# Fitting a nanobody to a bacterial nucleotidyl transferase domain

A tryptophan sits on a helix of our target, a bacterial polymerase nucleotidyl transferase domain-containing protein. The site around it includes leucines, arginines, a glutamate on a strand and a pair of phenylalanines.

Target sequence: MDKEMLDTINQYKKNLEALGIRAKKIIIYGSYASGNARTDSDLDLLVLSNDLKNMDLWERLCILGRARLGIKRPMEILGMTEEEYETEHGFSFIRDEVKAKGIEII

Starting nanobody: QLQLVESGGGLVQAGGSLRLSCTASGSTSDMGWFRQGPGKEREFVAYISRSGSYTYYADSVKGRFTISRDNAKNTLYLQMNSLKSEDTAVYYCAALDARGYGLAVWGKGTRVTVSS

All structures and binding changes here come from computation, with nothing measured at the bench. Numbering runs sequentially along each chain and follows no antibody scheme.

Initially, binder F34, A94 and L96 surround that tryptophan, target W58, while binder R50 forms a salt bridge with target D42. Each variant is built on and compared with the baseline, the best design so far. Its changes carry forward only if it becomes the new baseline.

## A95Y/Y101W

Binder A95 grazes target W58, and binder Y101 rests on target R68 and L69. What do larger aromatics do here?

Prediction: The pair is computed to be unfavorable. No reliable pose emerges, so contacts cannot tell us which change is responsible.

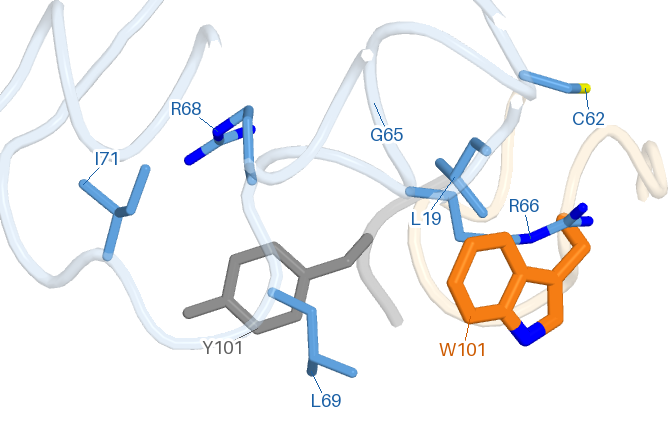
Y101W laid onto the earlier pose, with the old side chain gray, the new one orange and target residues, including R68 and L69, blue. Dashes in these pictures mark polar contacts in a single prediction; the discussion ignores those that don't recur across predictions.

## L96Y

Binder L96 lies against target W58 and L61. How does tyrosine compare?

Prediction: It is predicted to impair binding. Y96 hydrogen-bonds to target W58 and touches C62, but the pose shifts. Binder Y47 loses target L57 and L78, and binder R50 loses its salt bridge. Accommodating the ring apparently costs more than it earns.

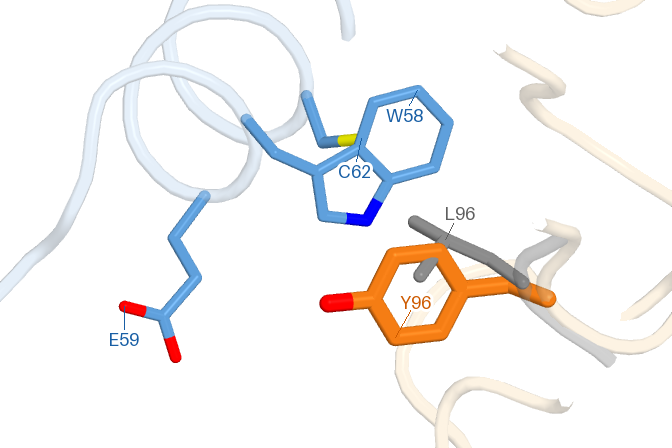
L96Y near target W58, E59 and C62, with the old binder laid onto the new pose.

## S49N

Binder S49 only just reaches target E76. Does a longer polar side chain matter?

Prediction: Computed binding is essentially unchanged, and the baseline stays. N49 settles against target E76, but binder S51 loses its backbone hydrogen bond to that residue, perhaps an even trade.

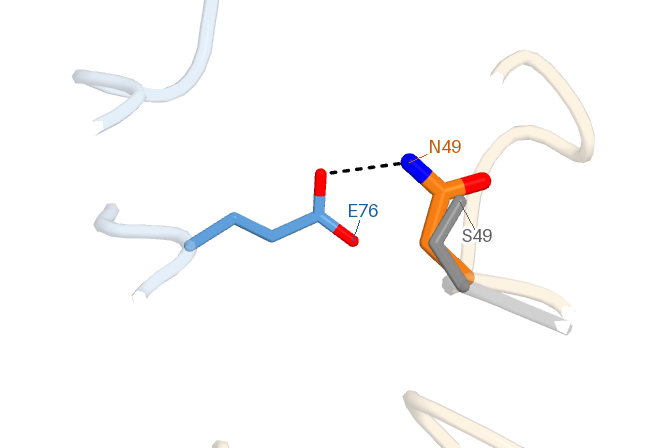
S49N beside target E76.

## Y54R/A95L

Binder Y54 meets target Y29 and F93, while binder A95 skims target W58. What happens with arginine and leucine?

Prediction: Together they are computed to be unfavorable, and the pose is uncertain. A charge may suit the aromatic patch poorly, but neither change is isolated.

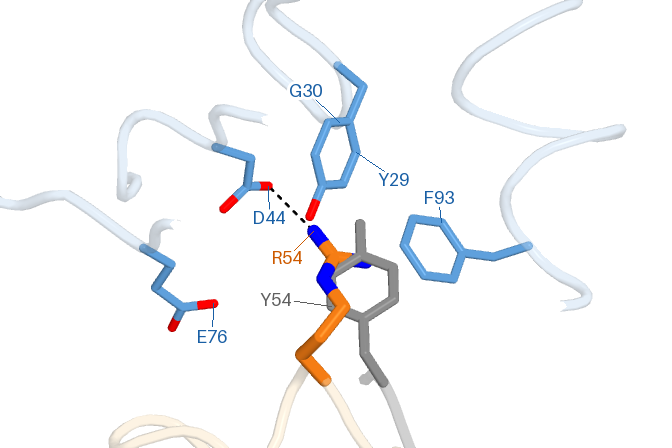
Y54R among target Y29, E76 and F93.

## L96W

Binder L96 contacts target W58 and L61. How does tryptophan fare in its place?

Prediction: It is predicted to impair binding severely, leaving no dependable pose. As with tyrosine, the likely problem is too much bulk against the helix.

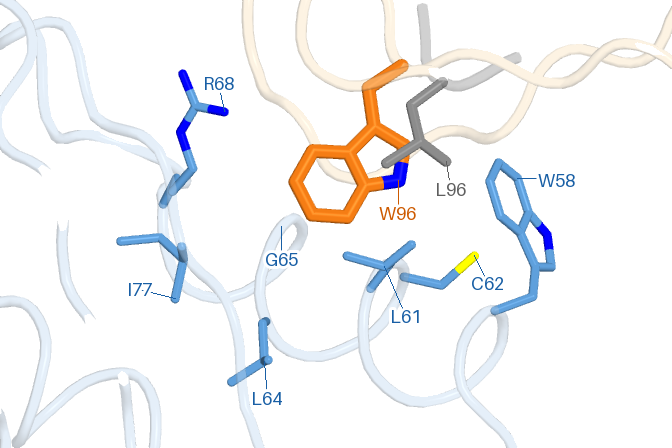
L96W near target W58, L61 and C62.

## A95L/L96G

This variant enlarges binder A95, at the edge of target W58, and removes the neighboring side chain that touches target W58 and L61. What does moving the leucine do?

Prediction: The result is computed to be strongly unfavorable, with no trustworthy pose. Lost hydrophobic packing is a plausible cause, though A95L may contribute.

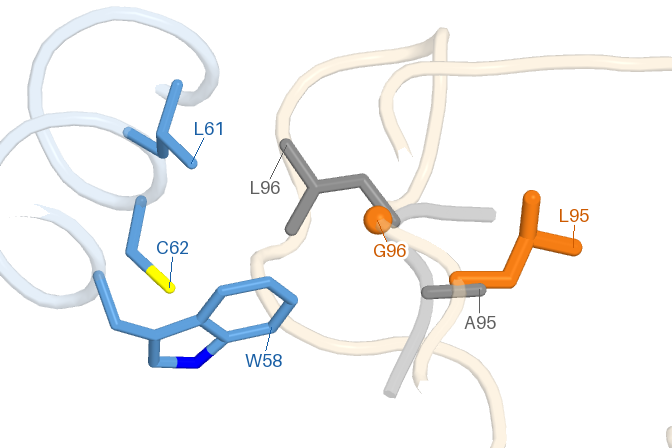
A95L/L96G facing target W58, L61 and C62.

## G32Y

Binder G32 makes only glancing contact with target W58. What if it gains a ring?

Prediction: Tyrosine is predicted to impair binding sharply. The pose is unresolved, but one inference is that glycine leaves room the target's tryptophan needs.

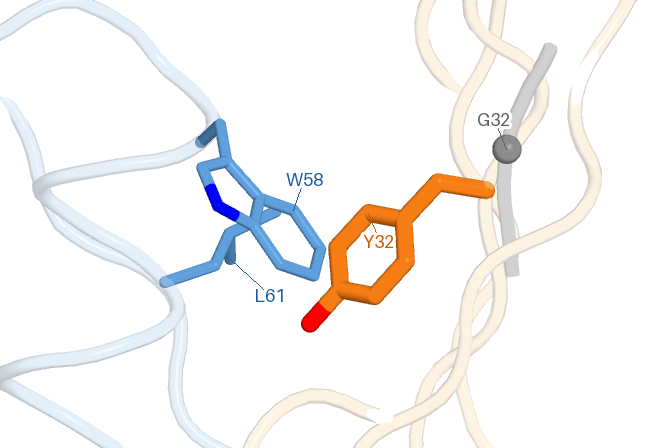
G32Y beside target W58 and L61.

## D30H/Y54I

Binder D30 holds a negative charge near the likewise negative target E76, and binder Y54 leans on target Y29 and F93. How do histidine and isoleucine compare?

Prediction: The pair is predicted to improve binding greatly and becomes the baseline. H30 fits against target L61 and E76, while I54 reaches target Y29, L78, F91 and F93. Binder S51 gives up its backbone hydrogen bond to target E76. Relief of charge repulsion and broader hydrophobic packing may both help, but their shares cannot be separated.

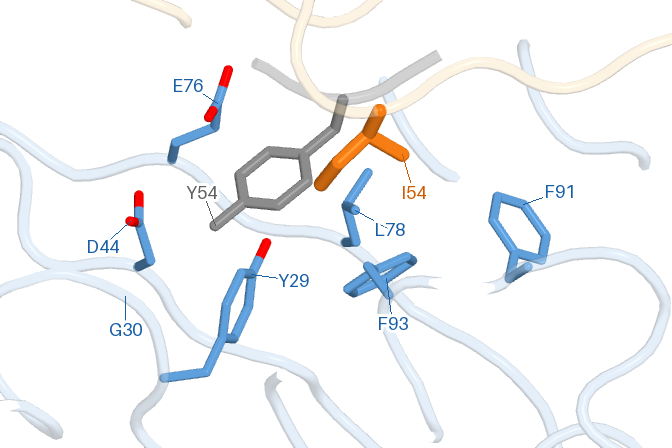
Y54I among target Y29, L78, F91 and F93.

## H30N

Binder H30 now touches target L61 and E76. What does asparagine do there?

Prediction: This change is computed to be highly unfavorable. N30 still touches target L61 and even hydrogen-bonds to E76, so the contacts do not explain the loss. Histidine's ring may simply fit better.

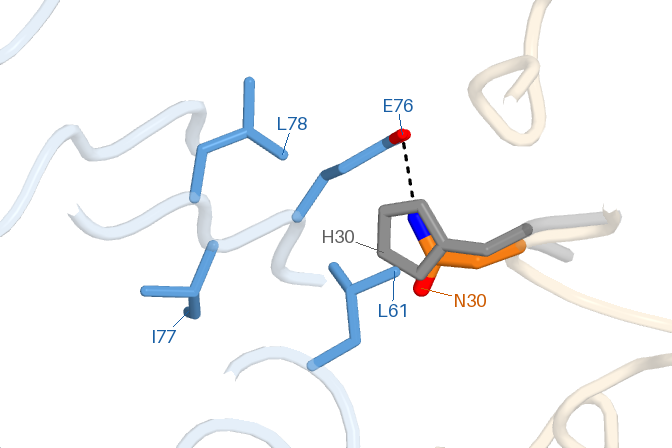
H30N near target L61 and E76.

## G100R/G102A

Binder G100 brushes target G65 and R68, and binder G102 skirts target L61, C62, G65 and R66. What follows when both gain side chains?

Prediction: The variant is predicted to impair binding. A102 meets target G65, while R100 finds no lasting partner. Lost flexibility or a positive charge near the target's arginines could be responsible.

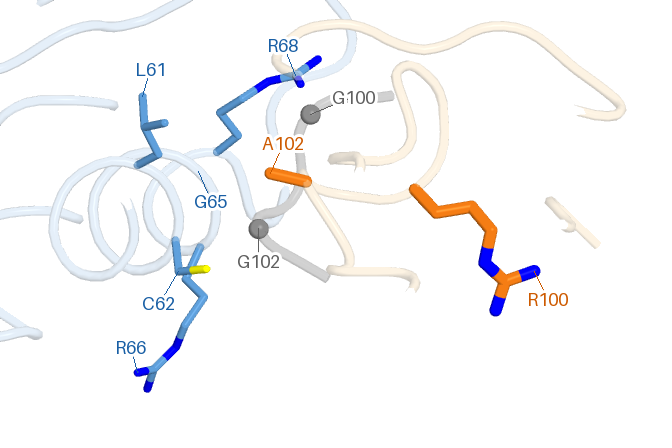
G100R/G102A near target G65, R66 and R68.

## R50Y/A95I

Binder R50 makes a salt bridge to target D42 and a backbone hydrogen bond to target E76. Binder A95 grazes target W58. How do tyrosine and isoleucine fare?

Prediction: They are computed to be very unfavorable, with no credible pose. Tyrosine cannot form the salt bridge, a likely cost, although A95I may share the blame.

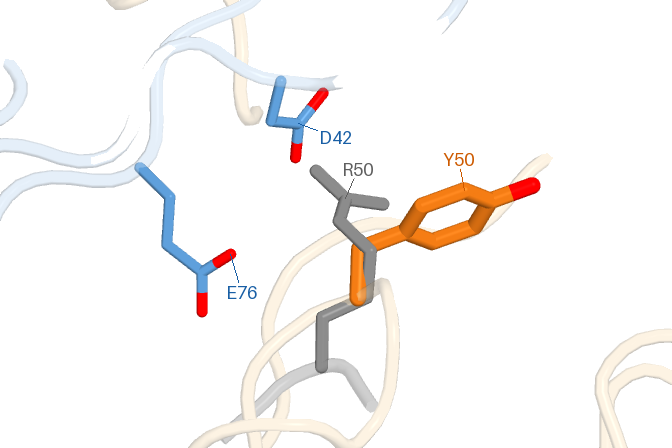
R50Y beside target D42 and E76.

## I54N

Binder I54 spans target Y29, L78, F91 and F93. What about a polar residue of similar size?

Prediction: Asparagine is predicted to impair binding. Of those partners it keeps only F93, suggesting that this patch prefers a nonpolar side chain.

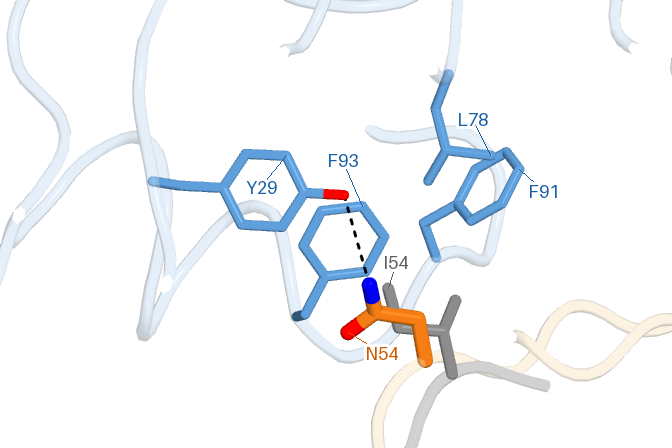
I54N among target Y29, L78, F91 and F93.

## S29G/S49N

Binder S29 has no stable target contact, and binder S49 lightly touches target E76. What happens when S49N returns alongside a glycine?

Prediction: The combination is computed to be favorable and becomes the baseline. G29 still has no steady partner, but N49 both rests on target E76 and hydrogen-bonds to it. Since S49N alone was neutral earlier, its value may depend on G29 or the intervening D30H/Y54I. The glycine could also help independently.

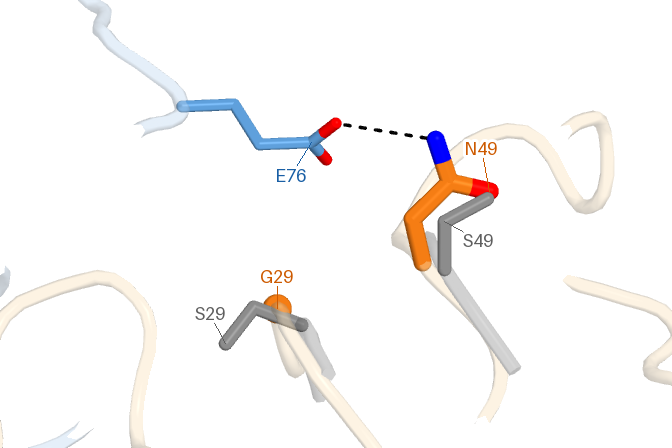
S29G/S49N with target E76.

## G102D

Binder G102 passes lightly over target C62, G65 and R66. What does a negative charge do here?

Prediction: Computed binding stays about level, so glycine remains. D102 touches target G65 and forms a salt bridge with target R68. The cost of stripping water from the charges may cancel the gain.

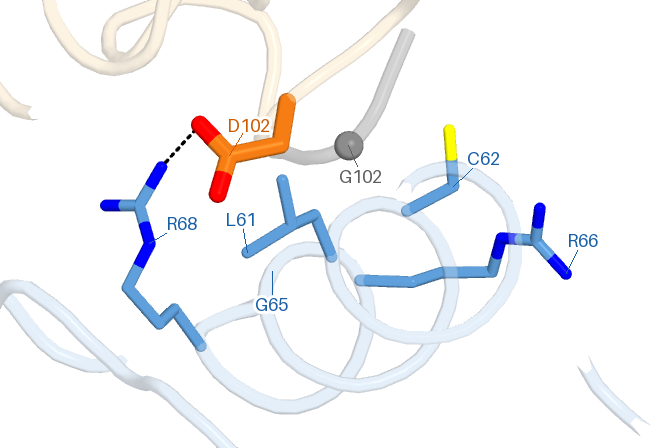
G102D near target G65, R66 and R68.

## H30Q/G102D

The same aspartate replaces binder G102 beside the helix, while glutamine replaces binder H30 against target L61 and E76. How do they combine?

Prediction: This pair is predicted to impair binding heavily. Q30 keeps target E76 and hydrogen-bonds to the target I77 backbone, but leaves L61. D102 now pairs with target R66. Despite some new packing elsewhere, binder I54 loses target F91, and binder Y101 loses its contacts with target R66 and R68. Because G102D alone is neutral, suspicion falls on H30Q or the combination.

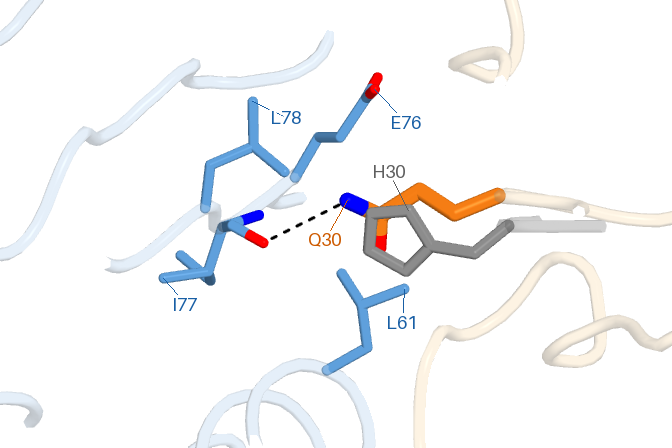
H30Q near target L61, E76 and I77.

## Y47F

Binder Y47 sits on target L57 and L61. Does its hydroxyl matter?

Prediction: Removing it is computed to be strongly unfavorable. F47 keeps both leucines, yet binder R50 loses its backbone hydrogen bond to target E76, and binder I54 and L96 lose target F91 and C62, respectively. The hydroxyl may help position the wider interface, though local contacts do not show how.

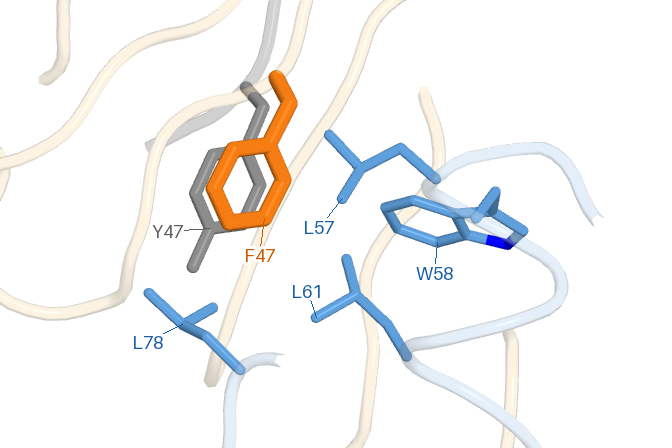
Y47F among target L57, W58, L61 and L78.

## M31Y/A95M

Binder M31 and A95 both lie at the fringe of target W58. What comes of enlarging them?

Prediction: Binding is predicted to be greatly impaired. Y31 remains marginal, and M95 has no consistent target contact. Binder H30 loses target L61, while binder R50 and Y101 lose backbone hydrogen bonds to the target. The added bulk may disturb the binder's loops.

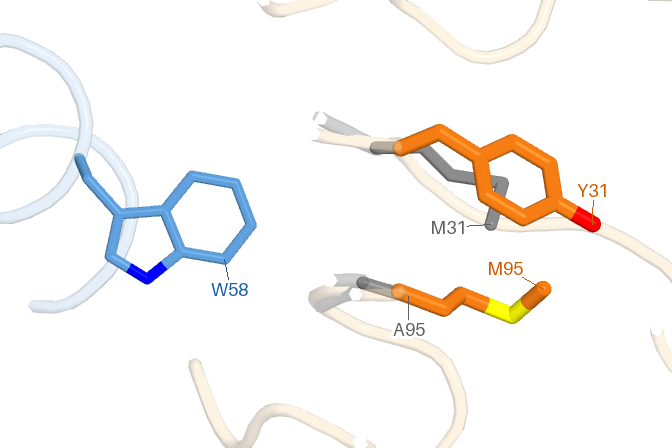
M31Y/A95M near target W58.

## A104T

Binder A104 makes faint contact with target W58 and C62. How does threonine compare?

Prediction: It is predicted to improve binding and joins the baseline. T104 both presses against target W58 and hydrogen-bonds to it, a dual role suited to a side chain with a methyl and a hydroxyl. This apparently outweighs a lost backbone hydrogen bond between binder Y101 and target R66.

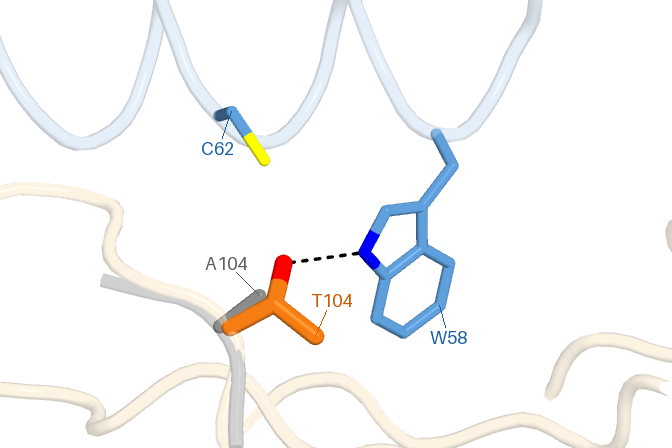
A104T beside target W58 and C62.

## Y47Q/G102T

Binder Y47 now covers target L57, W58 and L61, while binder G102 skims target C62, G65 and R66. What do glutamine and threonine bring?

Prediction: The variant is computed to be highly unfavorable. Q47 retains only target W58, and T102 meets target R66. Binder F44 and L96 lose target L57 and C62, respectively. Losing the ring over the leucines probably hurts, though neither change is isolated.

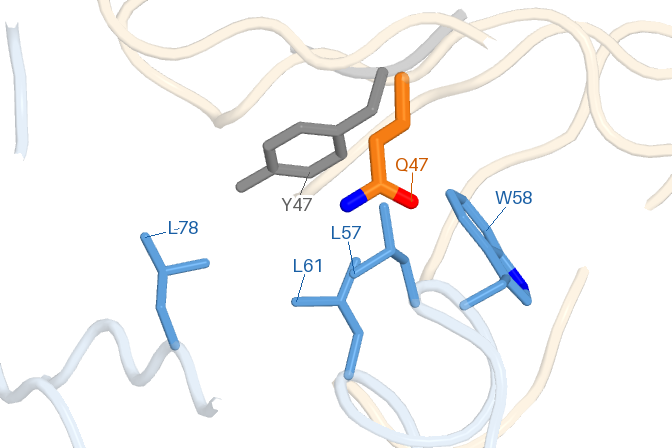
Y47Q among target L57, W58, L61 and L78.

## The final design

The best design carries S29G/D30H/S49N/Y54I/A104T. It has a confidently modelled interface and is predicted to bind far better than the starting nanobody.

Final sequence: QLQLVESGGGLVQAGGSLRLSCTASGSTGHMGWFRQGPGKEREFVAYINRSGSITYYADSVKGRFTISRDNAKNTLYLQMNSLKSEDTAVYYCAALDARGYGLTVWGKGTRVTVSS

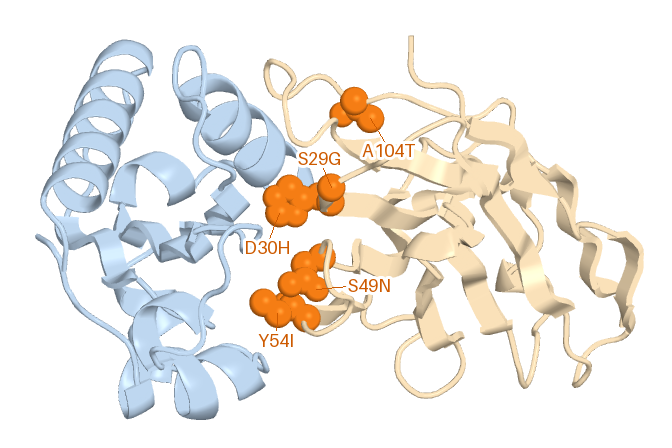
The final complex, with the target pale blue, the binder pale orange and side chains that differ from the start as orange spheres.

## What this target wants from a binder

The predictions favor a close hydrophobic fit around target L57, W58 and L61, supplied by binder F34, F44, Y47, A94 and L96. They prefer tyrosine, hydroxyl included, at binder position 47, leucine over aromatics at 96, glycine over tyrosine at 32, and a small hydrogen-bonding threonine at 104.

Facing acidic target E76 and D42, the favored binder has histidine at 30, asparagine at 49 and arginine at 50. An extra hydrogen bond from an amide at 30 does not make up for the histidine. Against target L78 and F93, the predictions favor nonpolar isoleucine at binder position 54, with binder Y56 covering target L57 and F91.

They also counsel caution about enlarging binder A95: every such variant fares worse, although each carries a second change. Nothing tried at binder G100 or G102 improves on glycine. Above all, avoid buying a new hydrogen bond or salt bridge at the expense of packing across the rest of the interface.